The target was a putative quinol monooxygenase from Chloracidobacterium.

Target sequence: MTPDGPVAIMVRLTARPGCEEKVLGAVSALIEPIRQHPHCLYYDFHVRADDPACFVSYEVWTSLENFRTHLASPFIAALQESARELLEYPLAYDILYSVKPARAGETVPFAEGTQLS

Starting nanobody, numbered sequentially along the chain: QVQLQESGGGLVQAGGSLRLSCAASGGTSSIKTMAWFRQAPGKAREFAAGIDIDVGLTDYEDSVKGRFTISRDNAKNTMYLQMNSLKPEDTAVYYCAANKQNLIFQKKVDEGDFYWGKGTQVTVSS

All structures and binding outcomes described here were predicted by computer rather than measured.

The first variant combined the binder's CDR3 swaps Asn102→Pro, Phe105→Trp and Lys108→Gln, and ranked far lower than the starting design, which remained the baseline (the best design so far). Asn102 had formed a backbone hydrogen bond with target Tyr93, Phe105 had grazed target Pro90, and Lys108 had lain against the similarly charged target Arg16. The variant could not be placed reliably on the target. Proline lacks a backbone NH and may have disrupted pairing with the target strand, although its effect was not isolated.

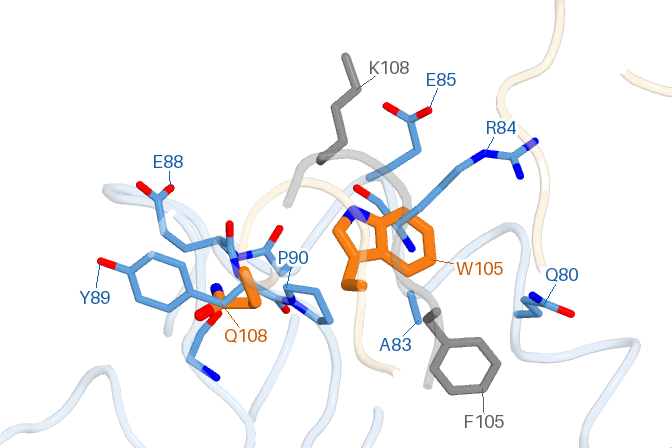
Phe105→Trp and Lys108→Gln are overlaid on the baseline pose near target Gln80, Arg84 and Pro90, with old side chains gray, new ones orange and target residues blue. Only one of the repeated predictions is pictured each time, with dashes for its possible hydrogen bonds; only those that persist from model to model count as bonds in the text.

Val55→Gln and Leu57→Val in CDR2, with Leu103→Ile in CDR3, underperformed in silico and were dropped. Val55 had rested against target Arg68 and Leu71, Leu57 had brushed that same leucine, and Leu103 had covered target Pro90 and Ala92. No dependable pose emerged, so a poorer fit of polar or reshaped side chains to these surfaces was only a possible explanation.

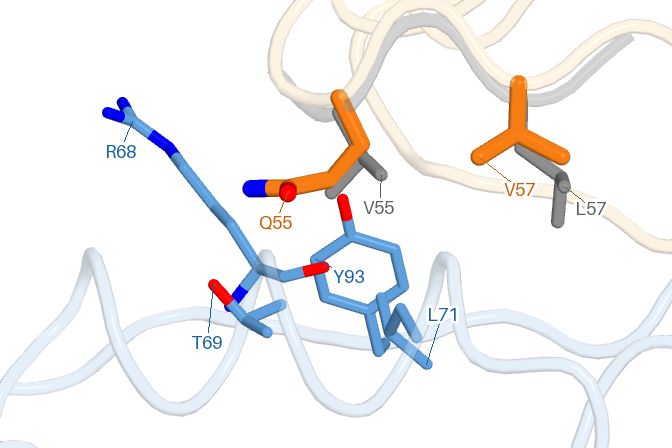
Val55→Gln and Leu57→Val are overlaid on the baseline pose near target Arg68 and Leu71.

Leu57→Ile alone left computed binding about level, and the baseline stood. Isoleucine packed against target Leu71 where leucine had made only glancing contact, and binder Val55 reached target Tyr93. The position tolerated either isomer, but the extra packing brought no clear benefit.

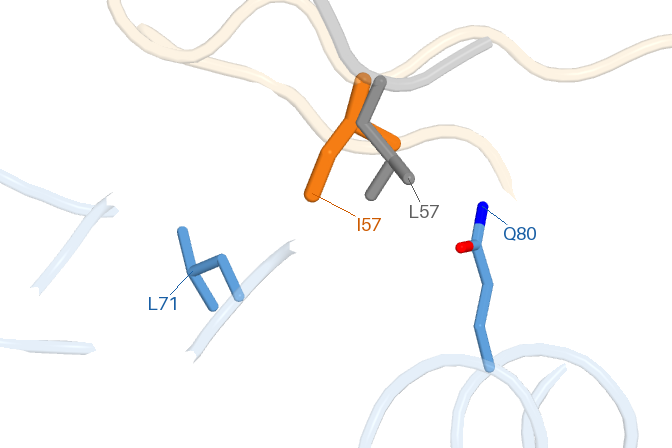
Leu57→Ile is shown with target Leu71 and Gln80.

With Asp59→Gln in CDR2, computed binding went up, and this variant became the baseline. Aspartate had skimmed target Gln80, whereas glutamine made no persistent contact. Elsewhere, binder Leu57 and Gln106 gained packing against target Ala72 and Leu87, respectively, while binder Asp52 and Val109 lost theirs against target Tyr93 and Pro90. Any benefit of removing the charge appeared to be indirect, since the contacts at position 59 did not explain it.

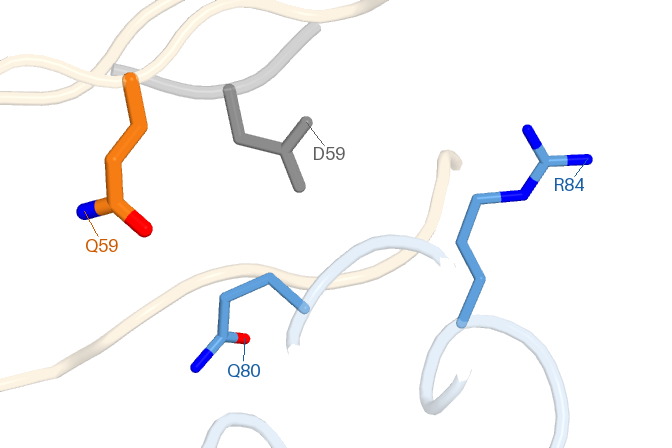
Asp59→Gln is shown with target Gln80 and Arg84.

A variant carrying Ile53→Leu, Gln59→Asp and Lys108→Arg ranked worse and was set aside. Position 53 in CDR2 had no stable target contact with either residue. The restored Asp59 formed a salt bridge with target Arg84, and Arg108 brought its positive charge near target Arg16, where the baseline lysine had held no lasting contact. Binder Gln106 also lost its packing against target Leu87. Undoing the previous swap may have contributed, and the new salt bridge was evidently not enough to prevent the decline.

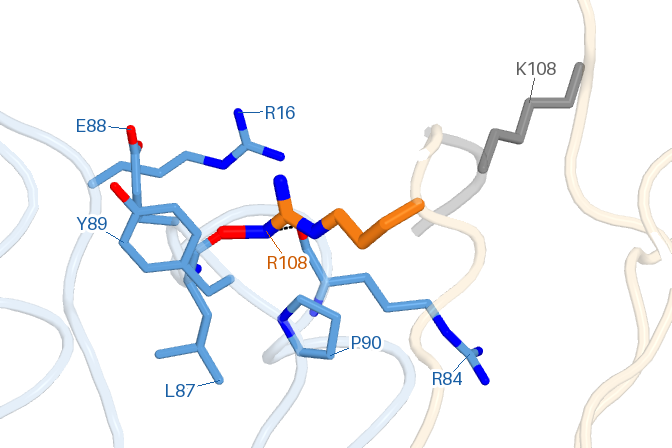
Lys108→Arg is shown with target Arg16, Arg84 and Glu88.

Ile104→Leu, Gln106→Phe and Lys108→Arg, all in CDR3, together outperformed the baseline in silico by a wide margin and were carried forward. Leu104 kept the backbone hydrogen bond and packing with target Leu91, but gave up isoleucine's contacts with target Gln80 and Tyr93. Gln106 had packed against target Arg84 and Leu87 and hydrogen-bonded to the target Leu91 backbone, whereas Phe106 bonded to Arg84 through its own backbone. Arg108 only brushed that arginine.

Other contacts appeared around these swaps. Binder Glu61 formed a salt bridge with target Arg84, binder Gln101 met target Ala92, and binder Asn102 added a hydrogen bond to the target Tyr93 backbone. This suggested that the loop had settled more favorably along the target strand, although no single swap could be credited.

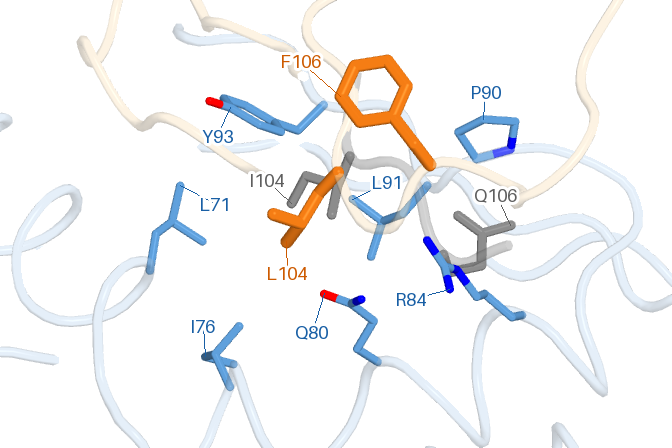
Ile104→Leu and Gln106→Phe are shown with target Gln80, Arg84, Leu91 and Tyr93.

Computed binding fell sharply with the CDR3 swaps Asn102→Gly, Lys107→Arg and Asp110→Tyr, which were not kept. Asn102 had both packed against and hydrogen-bonded to target Tyr93. Lys107 had bonded to the backbone of target Arg84 and Leu87, and Asp110 had lightly touched target Pro90. The variant's placement was uncertain. Glycine would remove the asparagine's side-chain contacts and could loosen the loop, but the other swaps may also have mattered.

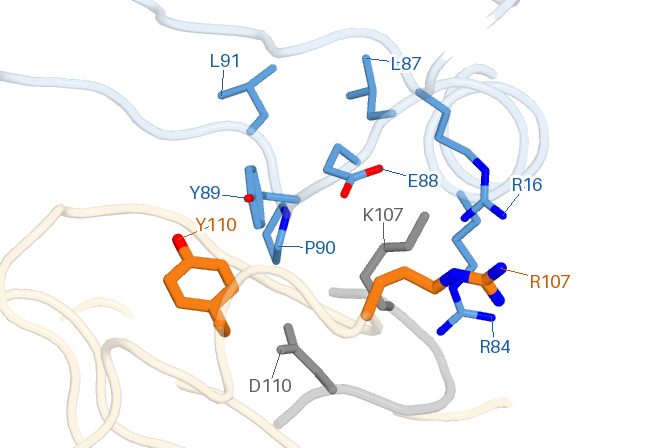
Lys107→Arg and Asp110→Tyr are overlaid on the baseline pose near target Arg16, Arg84, Leu87 and Pro90.

Leu103→Tyr on its own ranked lower, so leucine stayed. Both side chains covered target Pro90 and Ala92. Binder Gln101 gained hydrogen bonds to target Asp94 and the Tyr93 backbone, while binder Asn102 lost its additional bond to that backbone. The larger ring reached no new target residue and may have shifted its neighbors into a less favorable arrangement.

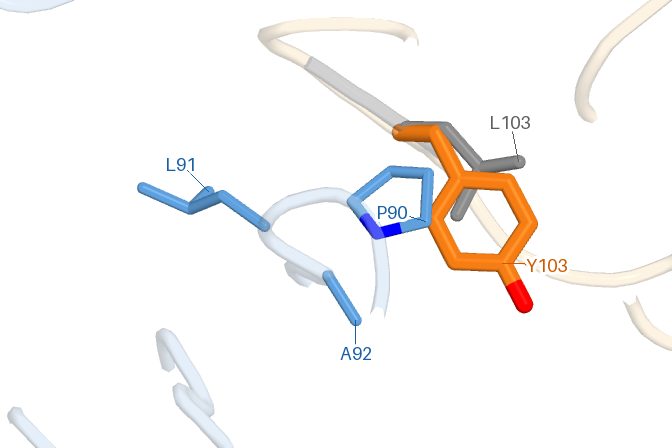
Leu103→Tyr is shown with target Pro90, Leu91 and Ala92.

The combination of Asp52→Arg, Phe105→Tyr and Asp110→Glu ranked far worse and was discarded. Asp52 in CDR2 had hydrogen-bonded to target Tyr93, while Asp110 had only grazed target Pro90. In the baseline, Phe105 sat in a largely nonpolar patch formed by target Ile76, Leu79, Gln80, Ala83 and Leu91. A hydroxyl in that patch, or a long cation in place of a short hydrogen-bond acceptor, could have been costly, but there was no reliable pose to distinguish these possibilities.

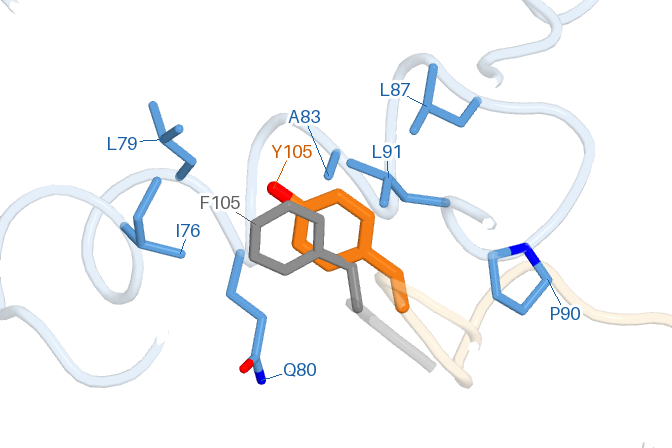
Phe105→Tyr is overlaid on the baseline pose near target Ile76, Leu79, Ala83 and Leu91.

The single swap Asn102→Asp sent computed binding steeply down and was rejected. Asparagine had paired its backbone with target Tyr93 and also engaged that residue through its side chain, whereas the variant had no well-defined binding position. Because aspartate is nearly the same size, the likely cause was the added negative charge or the loss of the amide as a hydrogen-bond donor.

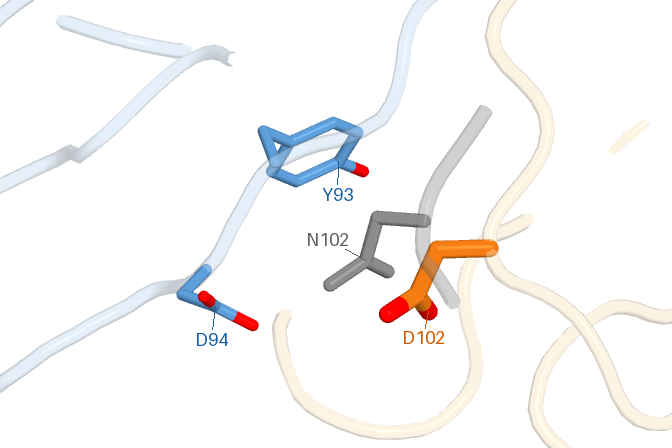
Asn102→Asp is shown with target Tyr93 and Asp94.

Phe106→Pro underperformed heavily in silico, leaving the baseline in place. Proline packed against target Pro90, but the backbone hydrogen bond to target Arg84 disappeared. Binder Phe105 also lost contact with target Ile76, and contacts from binder Gln101 and Asn102 thinned, despite new packing by binder Lys107 and Glu111. Proline's constrained backbone probably altered the shape of the loop.

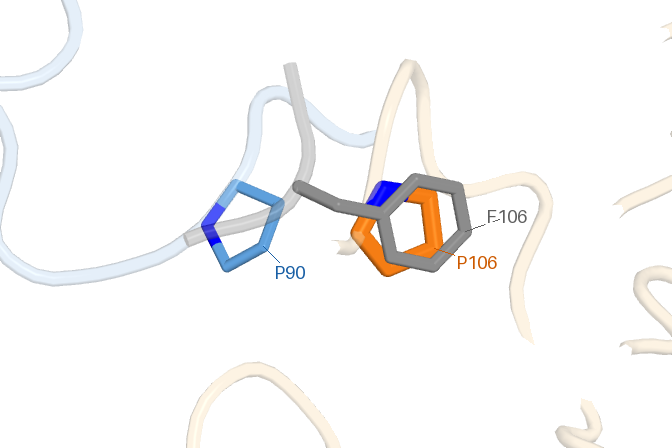
Phe106→Pro is shown with target Pro90.

With Asn102→Val, the design ranked far lower, and asparagine was retained. No trustworthy pose was obtained to compare with asparagine's bonding and packing at target Tyr93. Valine is uncharged, so charge alone could not account for the losses at this position. Together with the aspartate result, this pointed to a preference for the neutral, polar amide.

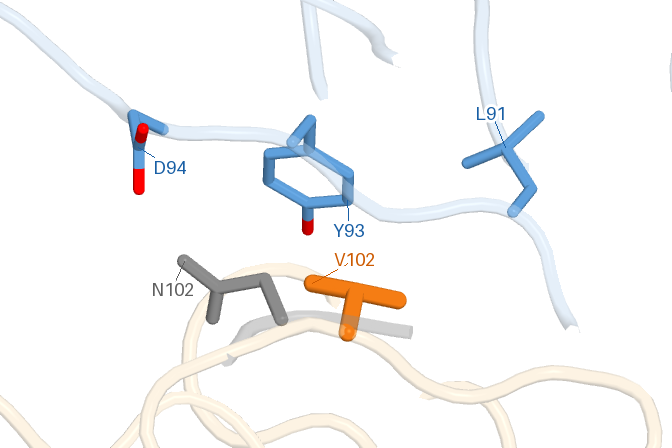
Asn102→Val is shown with target Leu91, Tyr93 and Asp94.

The CDR2 swaps Ile53→Leu, Leu57→Ile and Gln59→Asp left the ranking essentially unchanged and were not adopted. Position 53 still made no lasting contact, and Ile57 lay against target Leu71 and Ala72 as leucine had. Asp59 gained a hydrogen bond to target Gln80 and a salt bridge to target Arg84, but binder Glu61 lost its own bridge to that arginine. One acidic partner may simply have replaced another.

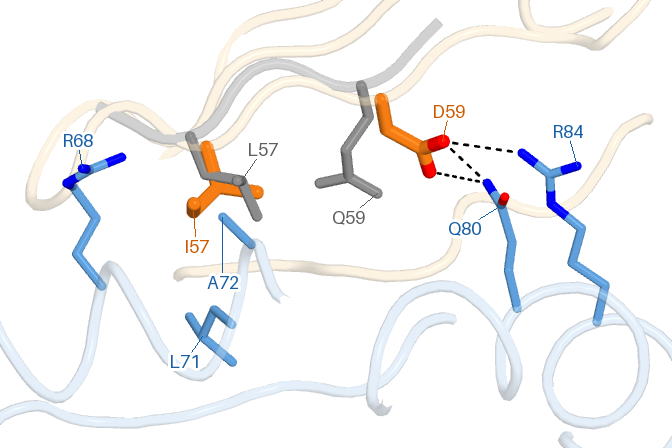
Leu57→Ile and Gln59→Asp are shown with target Leu71, Ala72, Gln80 and Arg84.

Computed binding went down with Leu103→Phe, Phe105→Trp and Arg108→Tyr, and the baseline held. Phe103 kept leucine's contacts with target Pro90 and Ala92. Trp105 stayed against the target helix from Ile76 to Ala83 but no longer reached target Leu91. Tyr108 packed against target Gln80 and Arg84, where arginine had scarcely touched, and the salt bridge from binder Glu61 was lost. The added aromatic bulk may have fitted less well, though the swaps were not tested separately.

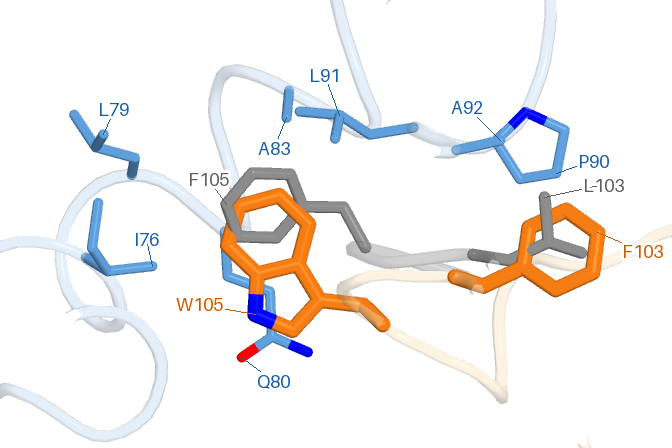
Phe105→Trp and Leu103→Phe are shown with target Ile76, Ala83, Pro90, Leu91 and Ala92.

A variant with Leu57→Ile, Asp110→Asn and Gly112→Asp ranked higher and became the baseline. Ile57 preserved the contacts with target Leu71 and Ala72. Asn110 packed against target Tyr89, where aspartate had only skimmed target Pro90, and position 112 in CDR3 had no stable contact before or after. Binder Asp62 took over from Glu61 as the salt-bridge partner of target Arg84, and binder Phe106 and Lys107 gained packing against target Pro90 and Arg84, respectively. Since Leu57→Ile had been neutral earlier, the CDR3 swaps were the likelier source of the gain.

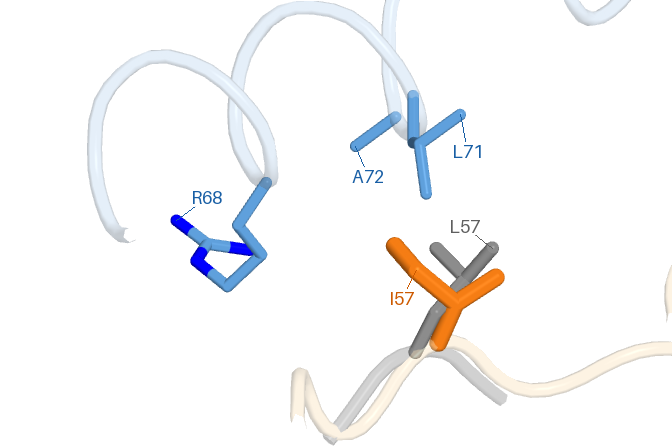
Leu57→Ile is shown with target Arg68, Leu71 and Ala72.

On this baseline, Phe106→Pro ranked far worse and was not kept. Phenylalanine had packed against target Pro90, and proline touched target Arg84 and Tyr89 as well. However, the backbone hydrogen bond to Arg84 was again lost, and binder Phe105 came away from target Ile76, Gln80 and Ala83. In both backgrounds, proline appeared to gain local contact at the expense of its neighbor's fit.

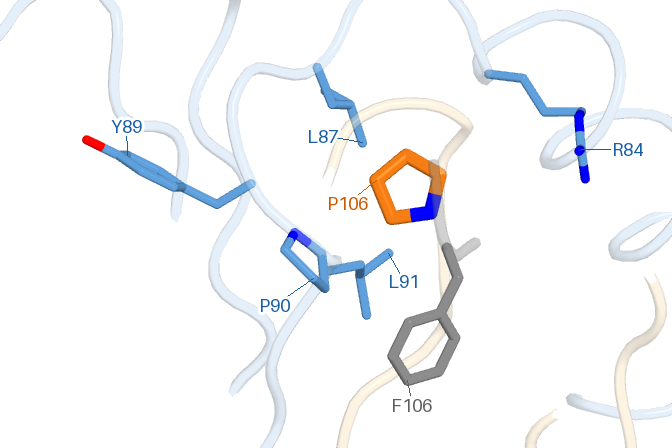
Phe106→Pro is shown with target Arg84, Tyr89 and Pro90.

The best design overall carried Leu57→Ile, Asp59→Gln, Ile104→Leu, Gln106→Phe, Lys108→Arg, Asp110→Asn and Gly112→Asp. It ranked far higher than the starting nanobody, and its interface was predicted with confidence.

Final sequence: QVQLQESGGGLVQAGGSLRLSCAASGGTSSIKTMAWFRQAPGKAREFAAGIDIDVGITQYEDSVKGRFTISRDNAKNTMYLQMNSLKPEDTAVYYCAANKQNLLFFKRVNEDDFYWGKGTQVTVSS

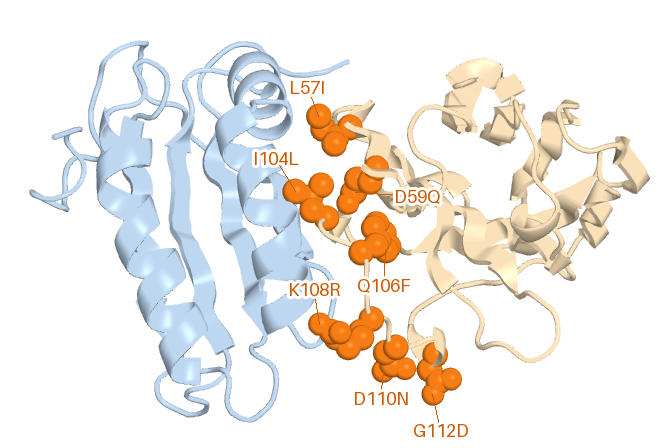
The whole final complex is shown with the target pale blue, the binder pale orange and the side chains that differ from the start as orange spheres.

Overall, the predictions favored a binder whose CDR3 paired with the target strand, with Asn102 and Leu104 making backbone hydrogen bonds to target Tyr93 and Leu91. They favored asparagine at position 102, leucine at 103 over target Pro90 and Ala92, and phenylalanine at 105 between the target helix and strand. Position 106 did best with a backbone able to bond to target Arg84. In the best design, binder Arg108 also bonded to the backbone of target Arg84, Glu85 and Leu87, and the neutral Asn110 lay against target Tyr89. Outside CDR3, binder Asp52 hydrogen-bonded to target Tyr93, the aliphatic Val55 and Ile57 covered the target helix from Leu64 to Ala72, and framework Asp62 paired with target Arg84.

The predictions most clearly disfavored aspartate or valine at binder position 102 and proline at 106, followed by tyrosine at 103. Tyrosine or tryptophan at 105, arginine at 52 and glutamine at 55 appeared only in lower-ranking combinations, so the case against them was less certain. Added contacts, including a salt bridge from position 59, did not by themselves ensure better predicted binding.